# Fitting a nanobody to a CTP--molybdopterin cytidylyltransferase

How does a binder grip a surface where prolines and other nonpolar residues lie among arginines, glutamates and exposed backbone? It must cover the nonpolar parts without stranding polar groups away from water or a partner. That is the problem at this site on CTP--molybdopterin cytidylyltransferase from Rhodobacterales. All structures here come from a model, and the effects on binding are predicted from those structures rather than measured.

The target sequence is: MSQTAILLLAAGASRRMRGRDKLLEPMGDRPLLRERAETCLRAGAGLTVAVLPPDTPARQSALDGLEIRIVVARDAGLGMAASIRAGIRALPPQVEAALLVLADMPELTSADLAAVLNAHDPTKPRICRGTAEDGRPGHPVLFPARLFPRLLELDGDEGARSLIEAERGNTRAVPLPGRRALTDLDTPEDWARWRKHHTL

The starting nanobody is: QVQLVESGGGVVQPGRSLRLSCAASGFTGINRFMGWYRQAPGKQRELVASINGRNDATNYADSVKGRFTISRDNSKNTMYLQMNSLKPEDTAVYYCAKYVWENGGWTKYWGQGTQVTVSS

Co-folded model of the target and the binder:
């Protein structure tokens, strides 16, 4: 039985999308959010949790029929920290590591997520972190359960970055192909460039 | 119904030691994470040390590594914080906290706090 979980962080506002919800933009024949959730489910963790903002029925509908636990981050407008706290609070006791996956990073494959999950060593639990091919640190990031209390104490001033930095000497890098560990989609212009070069 | 009670605080000179205790009672849920927090005057409450109730794995804030040790005694439902080489900047109200799995999520419970003052 897998003792890992994936937290699909999908509570962010789409402020730079000029009134459109970036997680509902088409990715082939389905919304980005649904395609990302399906990618997470194929990665083979024991549990997948999607963290959504309050009052987003369209995002919830995009996940209909998937074997995914939905958690609402009531304070999601306060930043990424609130989303991480809500996800971690929902992980049952048997979970020994959590992979944090940002829903706006379309290039990560289920094989990439699995590679980071499989880097987890329960006998020597460390942060495991996806990197670009050239070594630049990126996503996704796996946190062992010993750090869950620190994740539960995050706020907008500290962010997960300071925790990752504090653990720098105790982190395992997982190289992923190309730049997919770094690529996110934030604006309509980013989407236009991405669609031109990446047909699904 | 559920209760966390801290003890062992006090006033000490720099370089001395104190041991804090946190007695837990009334809890029926699965306990995964326990910890000590502190709040200095004018500052936010911060996590100082934590212990995983399942495997005793620990974590410490950088400011206390090597000086503080968290431990627990399951037979007494008690958690401890041994504080060595105390500094004036360790002055704070110290709180114990416990995360319990209940109702599909982790709920945090707080003690009332115990004052630690380090001054010459």
């Amino acid at each position: 039985m897998s003792q890992t979980a994936i937290l699909l962080l999908a509570a962010g506002a789409s402020r730079r999308m000029r009134g459109r919800d970036k997680l509902l933009e088409p990715m082939g024949d389905r919304p980005l959010l649904r395609e990302r959730a399906e990618t997470c489910l194929r990665a083979g963790a024991g549990l997948t949790v999607a963290v959504l903002p309050p009052d987003t029925p369209a995002r919830q509908s995009a996940l209909d029929g998937l074997e995914i636990r939905i958690v609402v981050a009531r304070d999601a407008g306060l930043g990424m920290a609130a989303s991480i706290r809500a996800g971690i609070r929902a992980l049952p006791p048997q979970v020994e590591a959590a992979l944090l996956v940002l829903a706006d990073m379309p290039e990560l494959t289920s094989a990439d997520l699995a590679a980071v999950l499989n880097a987890h060593d329960p006998t020597k639990p460390r942060i495991c972190r996806g990197t670009a091919e050239d070594g630049r640190p990126g996503h996704p990031v796996l946190f062992p359960a010993r750090l869950f209390p620190r994740l539960l104490e995050l706020d907008g001033d500290e962010g997960a970055r300071s925790l990752i930095e504090a653990e720098r000497g105790n982190t395992r890098a997982v190289p992923l192909p190309g730049r997919r560990a770094l690529t996110d989609l934030d604006t309509p212009e980013d989407w236009a460039r991405w669609r031109k070069h990446h047909t699904l | 119904q559920v209760q966390l009670v801290e003890s062992g605080g006090g006033v000490v000179q720099p370089g001395r030691s104190l041991r804090l205790s946190c007695a837990a009672s009334g809890f029926t849920g699965i306990n995964r994470f326990m910890g000590w927090y502190r709040q200095a005057p004018g500052k936010q409450r911060e996590l100082v040390a934590s212990i995983n109730g399942r495997n005793d794995a620990t974590n410490y804030a950088d400011s206390v590594k090597g000086r503080f040790t968290i431990s627990r005694d399951n037979s007494k439902n008690t958690m401890y914080l041994q504080m060595n080489s105390l500094k004036p900047e360790d002055t704070a109200v110290y709180y114990c906290a416990k995360y319990v799995w209940e109702n599909g999520g982790w709920t945090k419970y707080w003690g009332q706090g115990t004052q630690v003052t380090v001054s010459s």

The site includes a target loop from Leu91 to Glu96, the helix just before it, and a helical patch between Ala145 and Glu153. Residues are numbered sequentially along each chain, not by an antibody scheme. Each mutation is made on the best design so far, called the template, and compared with it.

## 1. Phe33 to Arg

What happens when the binder's CDR1 takes the mutation Phe33 to Arg? Predicted affinity decreases sharply, and the template stays as it is. Phe33 rests against the target's Ala145, Phe148 and Pro149. The variant cannot be placed reliably, so its contacts are unknown, but a charged group is probably a poor match for this nonpolar patch.

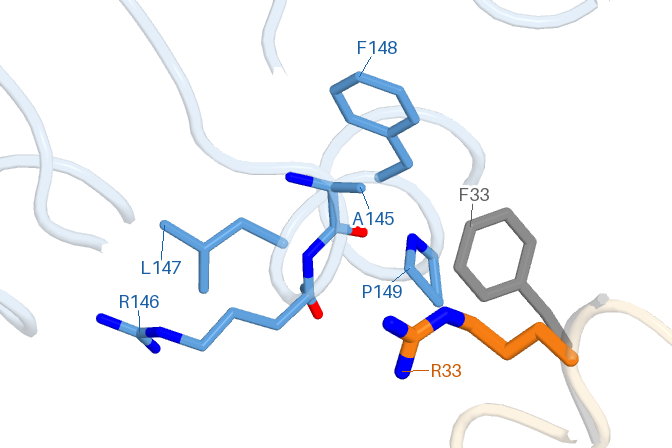
Phe33 to Arg, laid onto the earlier design's pose, with the old side chain gray, the new one orange and target residues Ala145 through Pro149 blue. In every panel, a dashed line is a polar contact in that particular model; the text counts only contacts that most of the models share.

## 2. Arg32 to Gly

How does Arg32 to Gly, next door in CDR1, fare? It ranks lower and is dropped. The arginine hydrogen-bonds to the backbone of target Pro93 and Val95 and forms a salt bridge with Glu96. The variant yields no trustworthy pose, though glycine has no side chain with which to replace those interactions.

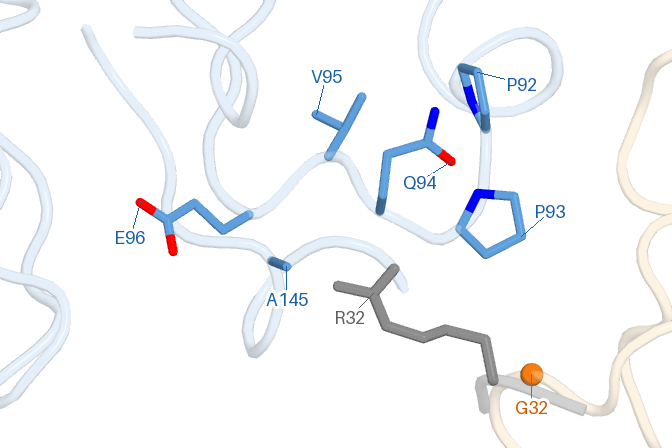
Arg32 to Gly beside target Pro92 through Glu96 and Ala145.

## 3. Trp106 to Tyr

What does Trp106 to Tyr do in CDR3? Computed binding goes up by a wide margin, and this variant becomes the template. Like tryptophan, tyrosine lies against target Arg89, pairs with it backbone to backbone and hydrogen-bonds to the backbone of Leu91. It gives up contact with target Pro93, which binder Arg54 now touches, while binder Asn59 gains packing and a hydrogen bond with target Arg150. The smaller ring may let the whole nanobody settle more closely.

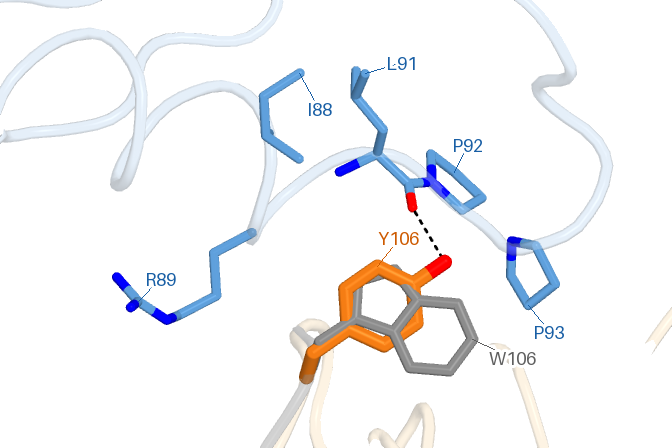
Trp106 to Tyr among target Ile88, Arg89, Leu91, Pro92 and Pro93.

## 4. Tyr99 to Trp

And the opposite exchange, Tyr99 to Trp, also in CDR3? It is predicted to strengthen binding and is carried forward. Both rings contact target Leu152, but the tyrosine's hydrogen bond to target Glu153 disappears, as does the packing of binder Asn59 against target Arg150. A broader ring may cover the leucine better, although the contacts alone do not explain the gain.

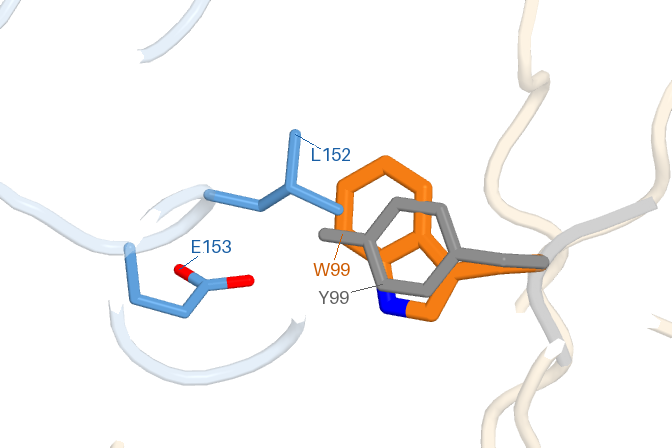
Tyr99 to Trp next to target Leu152 and Glu153.

## 5. Trp101 to Leu

How does CDR3 respond to Trp101 to Leu? The variant underperforms badly in silico, so Trp101 stays. Its indole spreads across target Ala90, Leu91, Pro92 and Pro93, and with leucine no dependable binding pose emerges. Flat aromatic faces pack well against proline rings, which suggests that this position needs breadth as well as hydrophobicity.

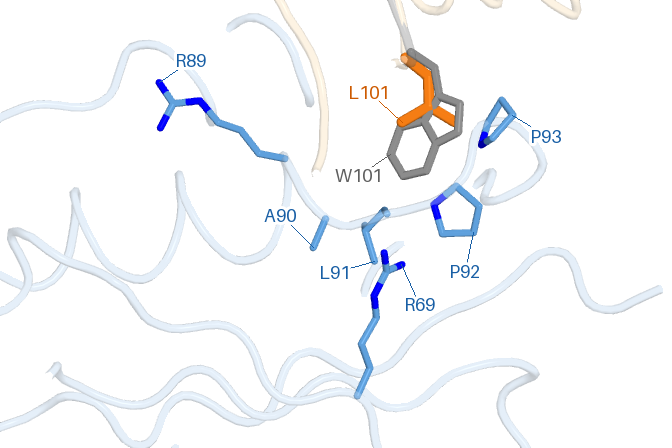
Trp101 to Leu with target Arg69 and Arg89 through Pro93.

## 6. Arg32 to Leu

Back in CDR1, what comes of Arg32 to Leu? Computed binding goes down steeply, and the template keeps its arginine. Leucine still touches target Pro93, but the hydrogen bonds to the Pro93 and Val95 backbone and the salt bridge to Glu96 are gone. Binder Asn52 also loses its hydrogen bond to target Glu96. Together with the glycine result, this suggests that the polar end of Arg32 is what matters.

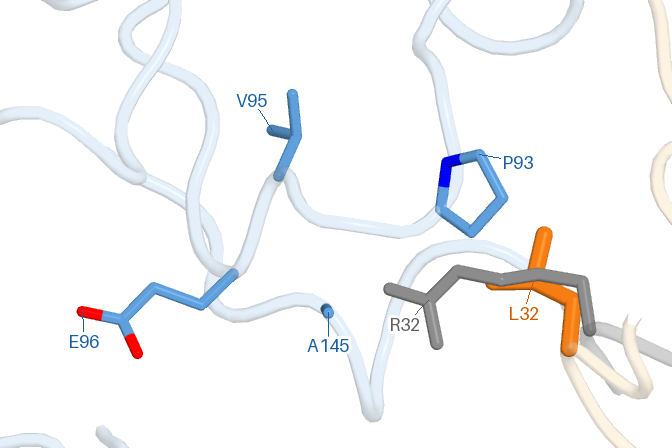
Arg32 to Leu near target Pro93, Val95, Glu96 and Ala145.

## 7. Thr58 to Glu

What follows from adding a charge to CDR2 with Thr58 to Glu? Predicted affinity is about the same, and the mutation is not kept. Either residue only grazes target Arg146, so the glutamate makes no salt bridge. Binder Asn59 regains packing against target Arg150 and binder Tyr106 adds a backbone hydrogen bond to target Arg89, without evident benefit.

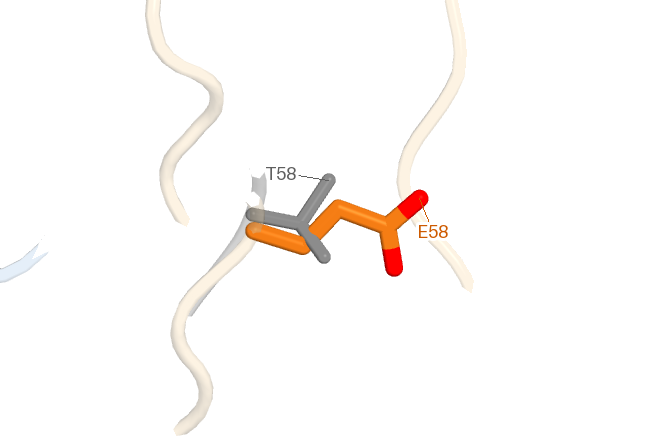
Thr58 to Glu, with no target residue close enough to be drawn.

## 8. Phe33 to Pro

Where does Phe33 to Pro, in CDR1, rank? Far lower than the template, so it is discarded. Proline only skims target Pro149, whereas phenylalanine covers Ala145, Phe148 and Pro149. Binder Asn52 and Ala57 pick up contacts on that helical patch, but binder Arg32, Asn52 and Arg54 lose hydrogen bonds to the target loop. Since arginine also fares poorly here, the aromatic ring is probably what this patch favors.

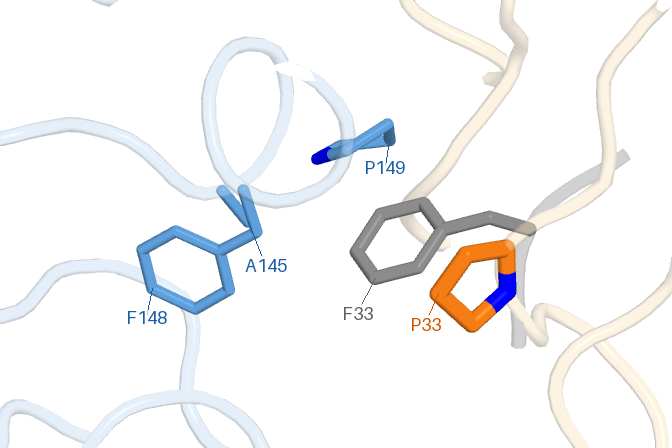
Phe33 to Pro facing target Ala145, Phe148 and Pro149.

## 9. Ser50 to Ala

What if CDR2 loses a hydroxyl through Ser50 to Ala? Computed binding holds roughly level, and the template is unchanged. Both small side chains sit against target Pro149, so the hydroxyl appears dispensable. Elsewhere, binder Asn59 gains contacts with target Arg146 and Arg150, while binder Arg54 stops packing against target Gln94.

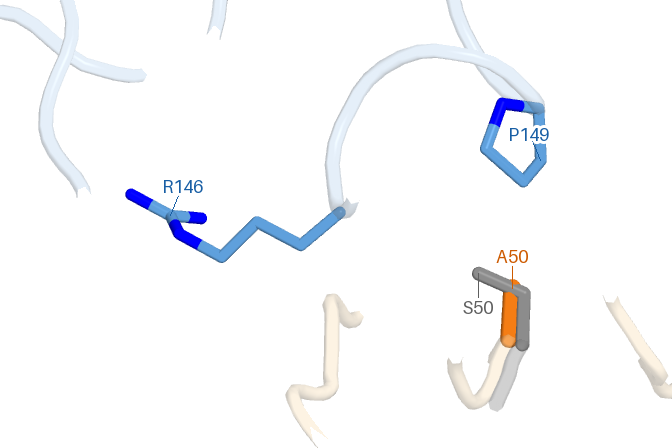
Ser50 to Ala alongside target Arg146 and Pro149.

## 10. Ile30 to Arg

How does Ile30 to Arg in CDR1 compare? It ranks about even with the template, which retains Ile30. Arginine leans on target Pro93 as isoleucine does, and no other contact changes. Its hydrocarbon stem may supply the packing while its charge stays in water.

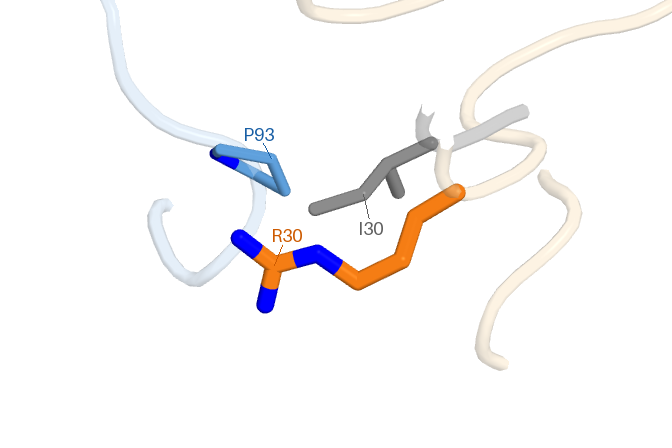
Ile30 to Arg beside target Pro93.

## 11. Asn52 to Asp

What is the effect of Asn52 to Asp in CDR2? Predicted affinity increases, and the mutation joins the template. Asparagine hydrogen-bonds to target Glu96, whereas aspartate merely brushes Ala145 and Arg146. Binder Tyr106 gains a backbone hydrogen bond to target Arg89 but loses its bond to Leu91. Binder Arg32 gives up its salt bridge with target Glu96, and binder Arg54 its packing against target Pro93.

These contacts do not readily explain the gain, though a negative charge near target Arg146 may help. The result also suggests that Arg32 matters more for its hydrogen bonds to the target backbone than for its salt bridge.

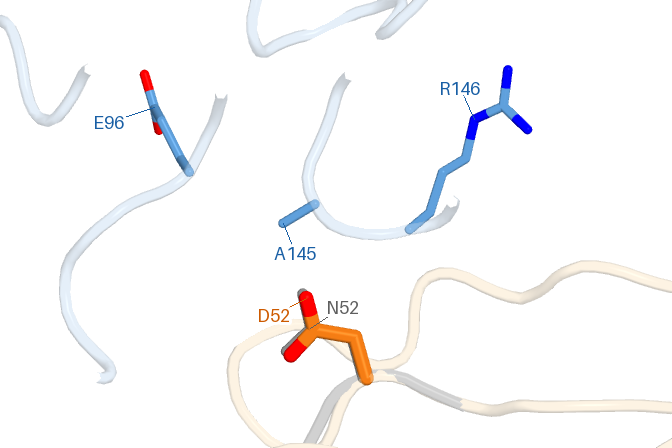
Asn52 to Asp with target Glu96, Ala145 and Arg146.

## 12. Ser50 to Phe

What does a ring bring to CDR2 in Ser50 to Phe? The mutation is predicted to weaken binding greatly and is set aside. Phenylalanine still meets target Pro149, but backbone hydrogen bonds from binder Leu47 to target Arg150 and from binder Tyr106 to target Arg89 are lost. With serine and alanine both tolerated, the likely cause is too much bulk in a tight space.

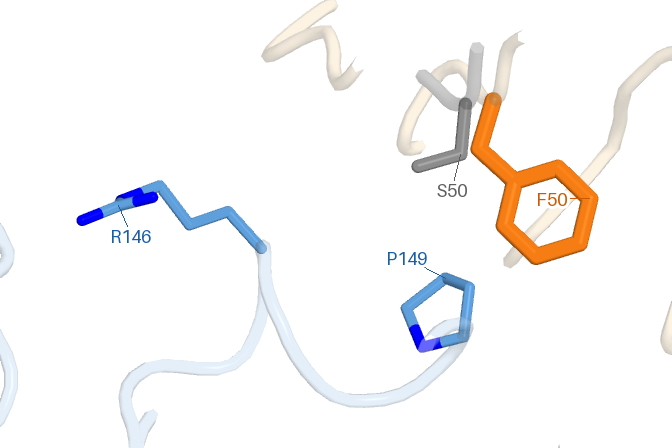
Ser50 to Phe near target Arg146 and Pro149.

## 13. Asn59 to Trp

How does Asn59 to Trp, farther along CDR2, perform? It roughly matches the template in silico and is not adopted. Tryptophan keeps the contact with target Leu147 and replaces a hydrogen bond to Arg150 with packing. Binder Leu47 and Tyr106 lose backbone hydrogen bonds, and binder Trp99 no longer lies against target Leu152, so gains and losses may cancel.

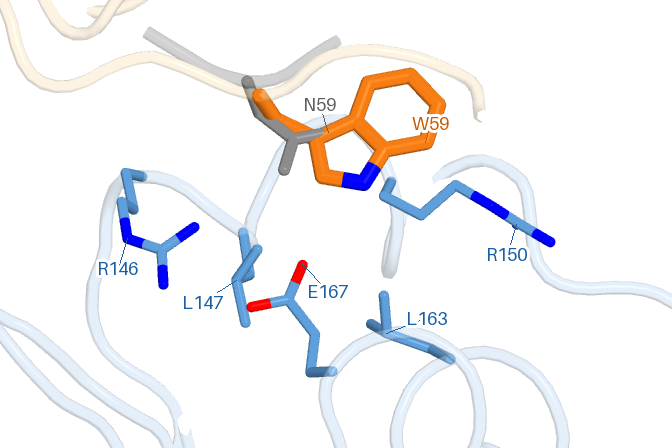
Asn59 to Trp among target Arg146, Leu147, Arg150, Leu163 and Glu167.

## 14. Arg54 to Asn

What happens when Arg54 to Asn removes a charge from CDR2? Predicted affinity hardly moves, and Arg54 remains. In this template the arginine only skirts the target, while asparagine hydrogen-bonds to target Glu96 and the backbone of Pro93. Binder Arg32 regains its salt bridge, but binder Asp52 now lies close to target Glu96, and repulsion between these acids may offset the new bonds.

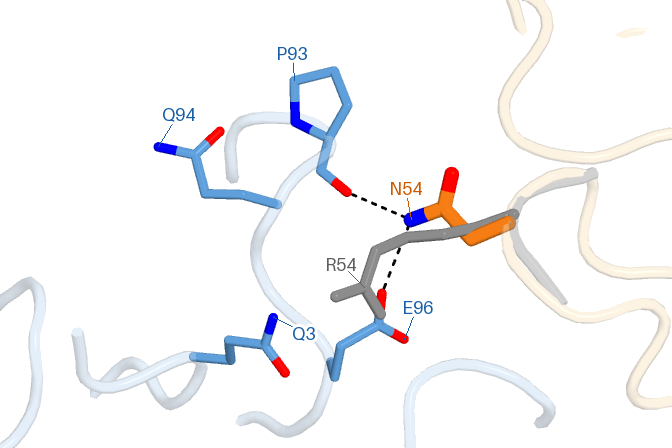
Arg54 to Asn with target Gln3, Pro93, Gln94 and Glu96.

## 15. Ala57 to Asp

What does Ala57 to Asp do in CDR2? Computed binding is essentially unchanged, so the template stands. Both residues rest against target Arg146, and aspartate forms no salt bridge with it. Binder Tyr60 gains a backbone hydrogen bond to target Arg150, while binder Tyr106 loses one to target Arg89.

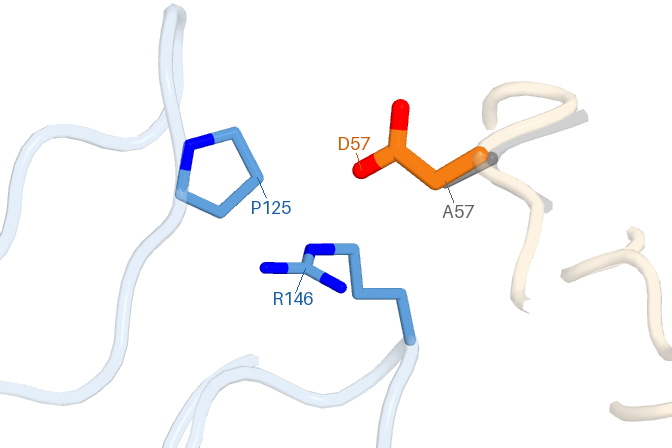
Ala57 to Asp beside target Pro125 and Arg146.

## What the predictions favor

The best design carries Trp106 to Tyr, Tyr99 to Trp and Asn52 to Asp. It ranks far higher than the start, and its interface is modelled with confidence.

Its sequence is: QVQLVESGGGVVQPGRSLRLSCAASGFTGINRFMGWYRQAPGKQRELVASIDGRNDATNYADSVKGRFTISRDNSKNTMYLQMNSLKPEDTAVYYCAKWVWENGGYTKYWGQGTQVTVSS

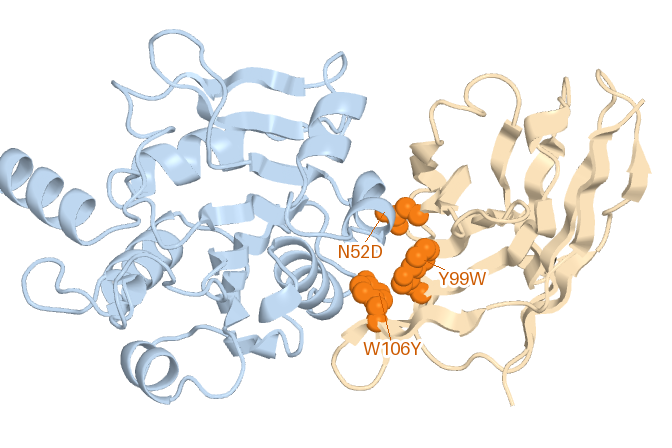
The whole final complex, with the target pale blue, the binder pale orange and the side chains that differ from the start as orange spheres.

The predictions favor aromatic binder residues over the target's nonpolar surfaces: Phe33 on Ala145, Phe148 and Pro149, Trp99 on Pro149 and Leu152, and Trp101 across Ala90 through Pro93. Ring size must suit the position, since tyrosine is preferred to tryptophan at binder position 106, against target Arg89.

Polar contacts surround these rings. Binder Arg32 hydrogen-bonds to the target loop's backbone, and aspartate is preferred to asparagine at binder position 52. Binder Tyr37 and Lys108 engage target Glu153, binder Leu47 meets target Pro149 and Arg150, and binder Gly104 bonds to target Arg69, though no trial tests these residues.

Binder positions 30, 54, 57, 58 and 59 tolerate the mutations tried, with no clear gain. The changes to avoid, by these predictions, are removing the aromatic rings at 33 or 101, stripping the polar reach from 32, and putting a bulky side chain at 50, where serine or alanine fits.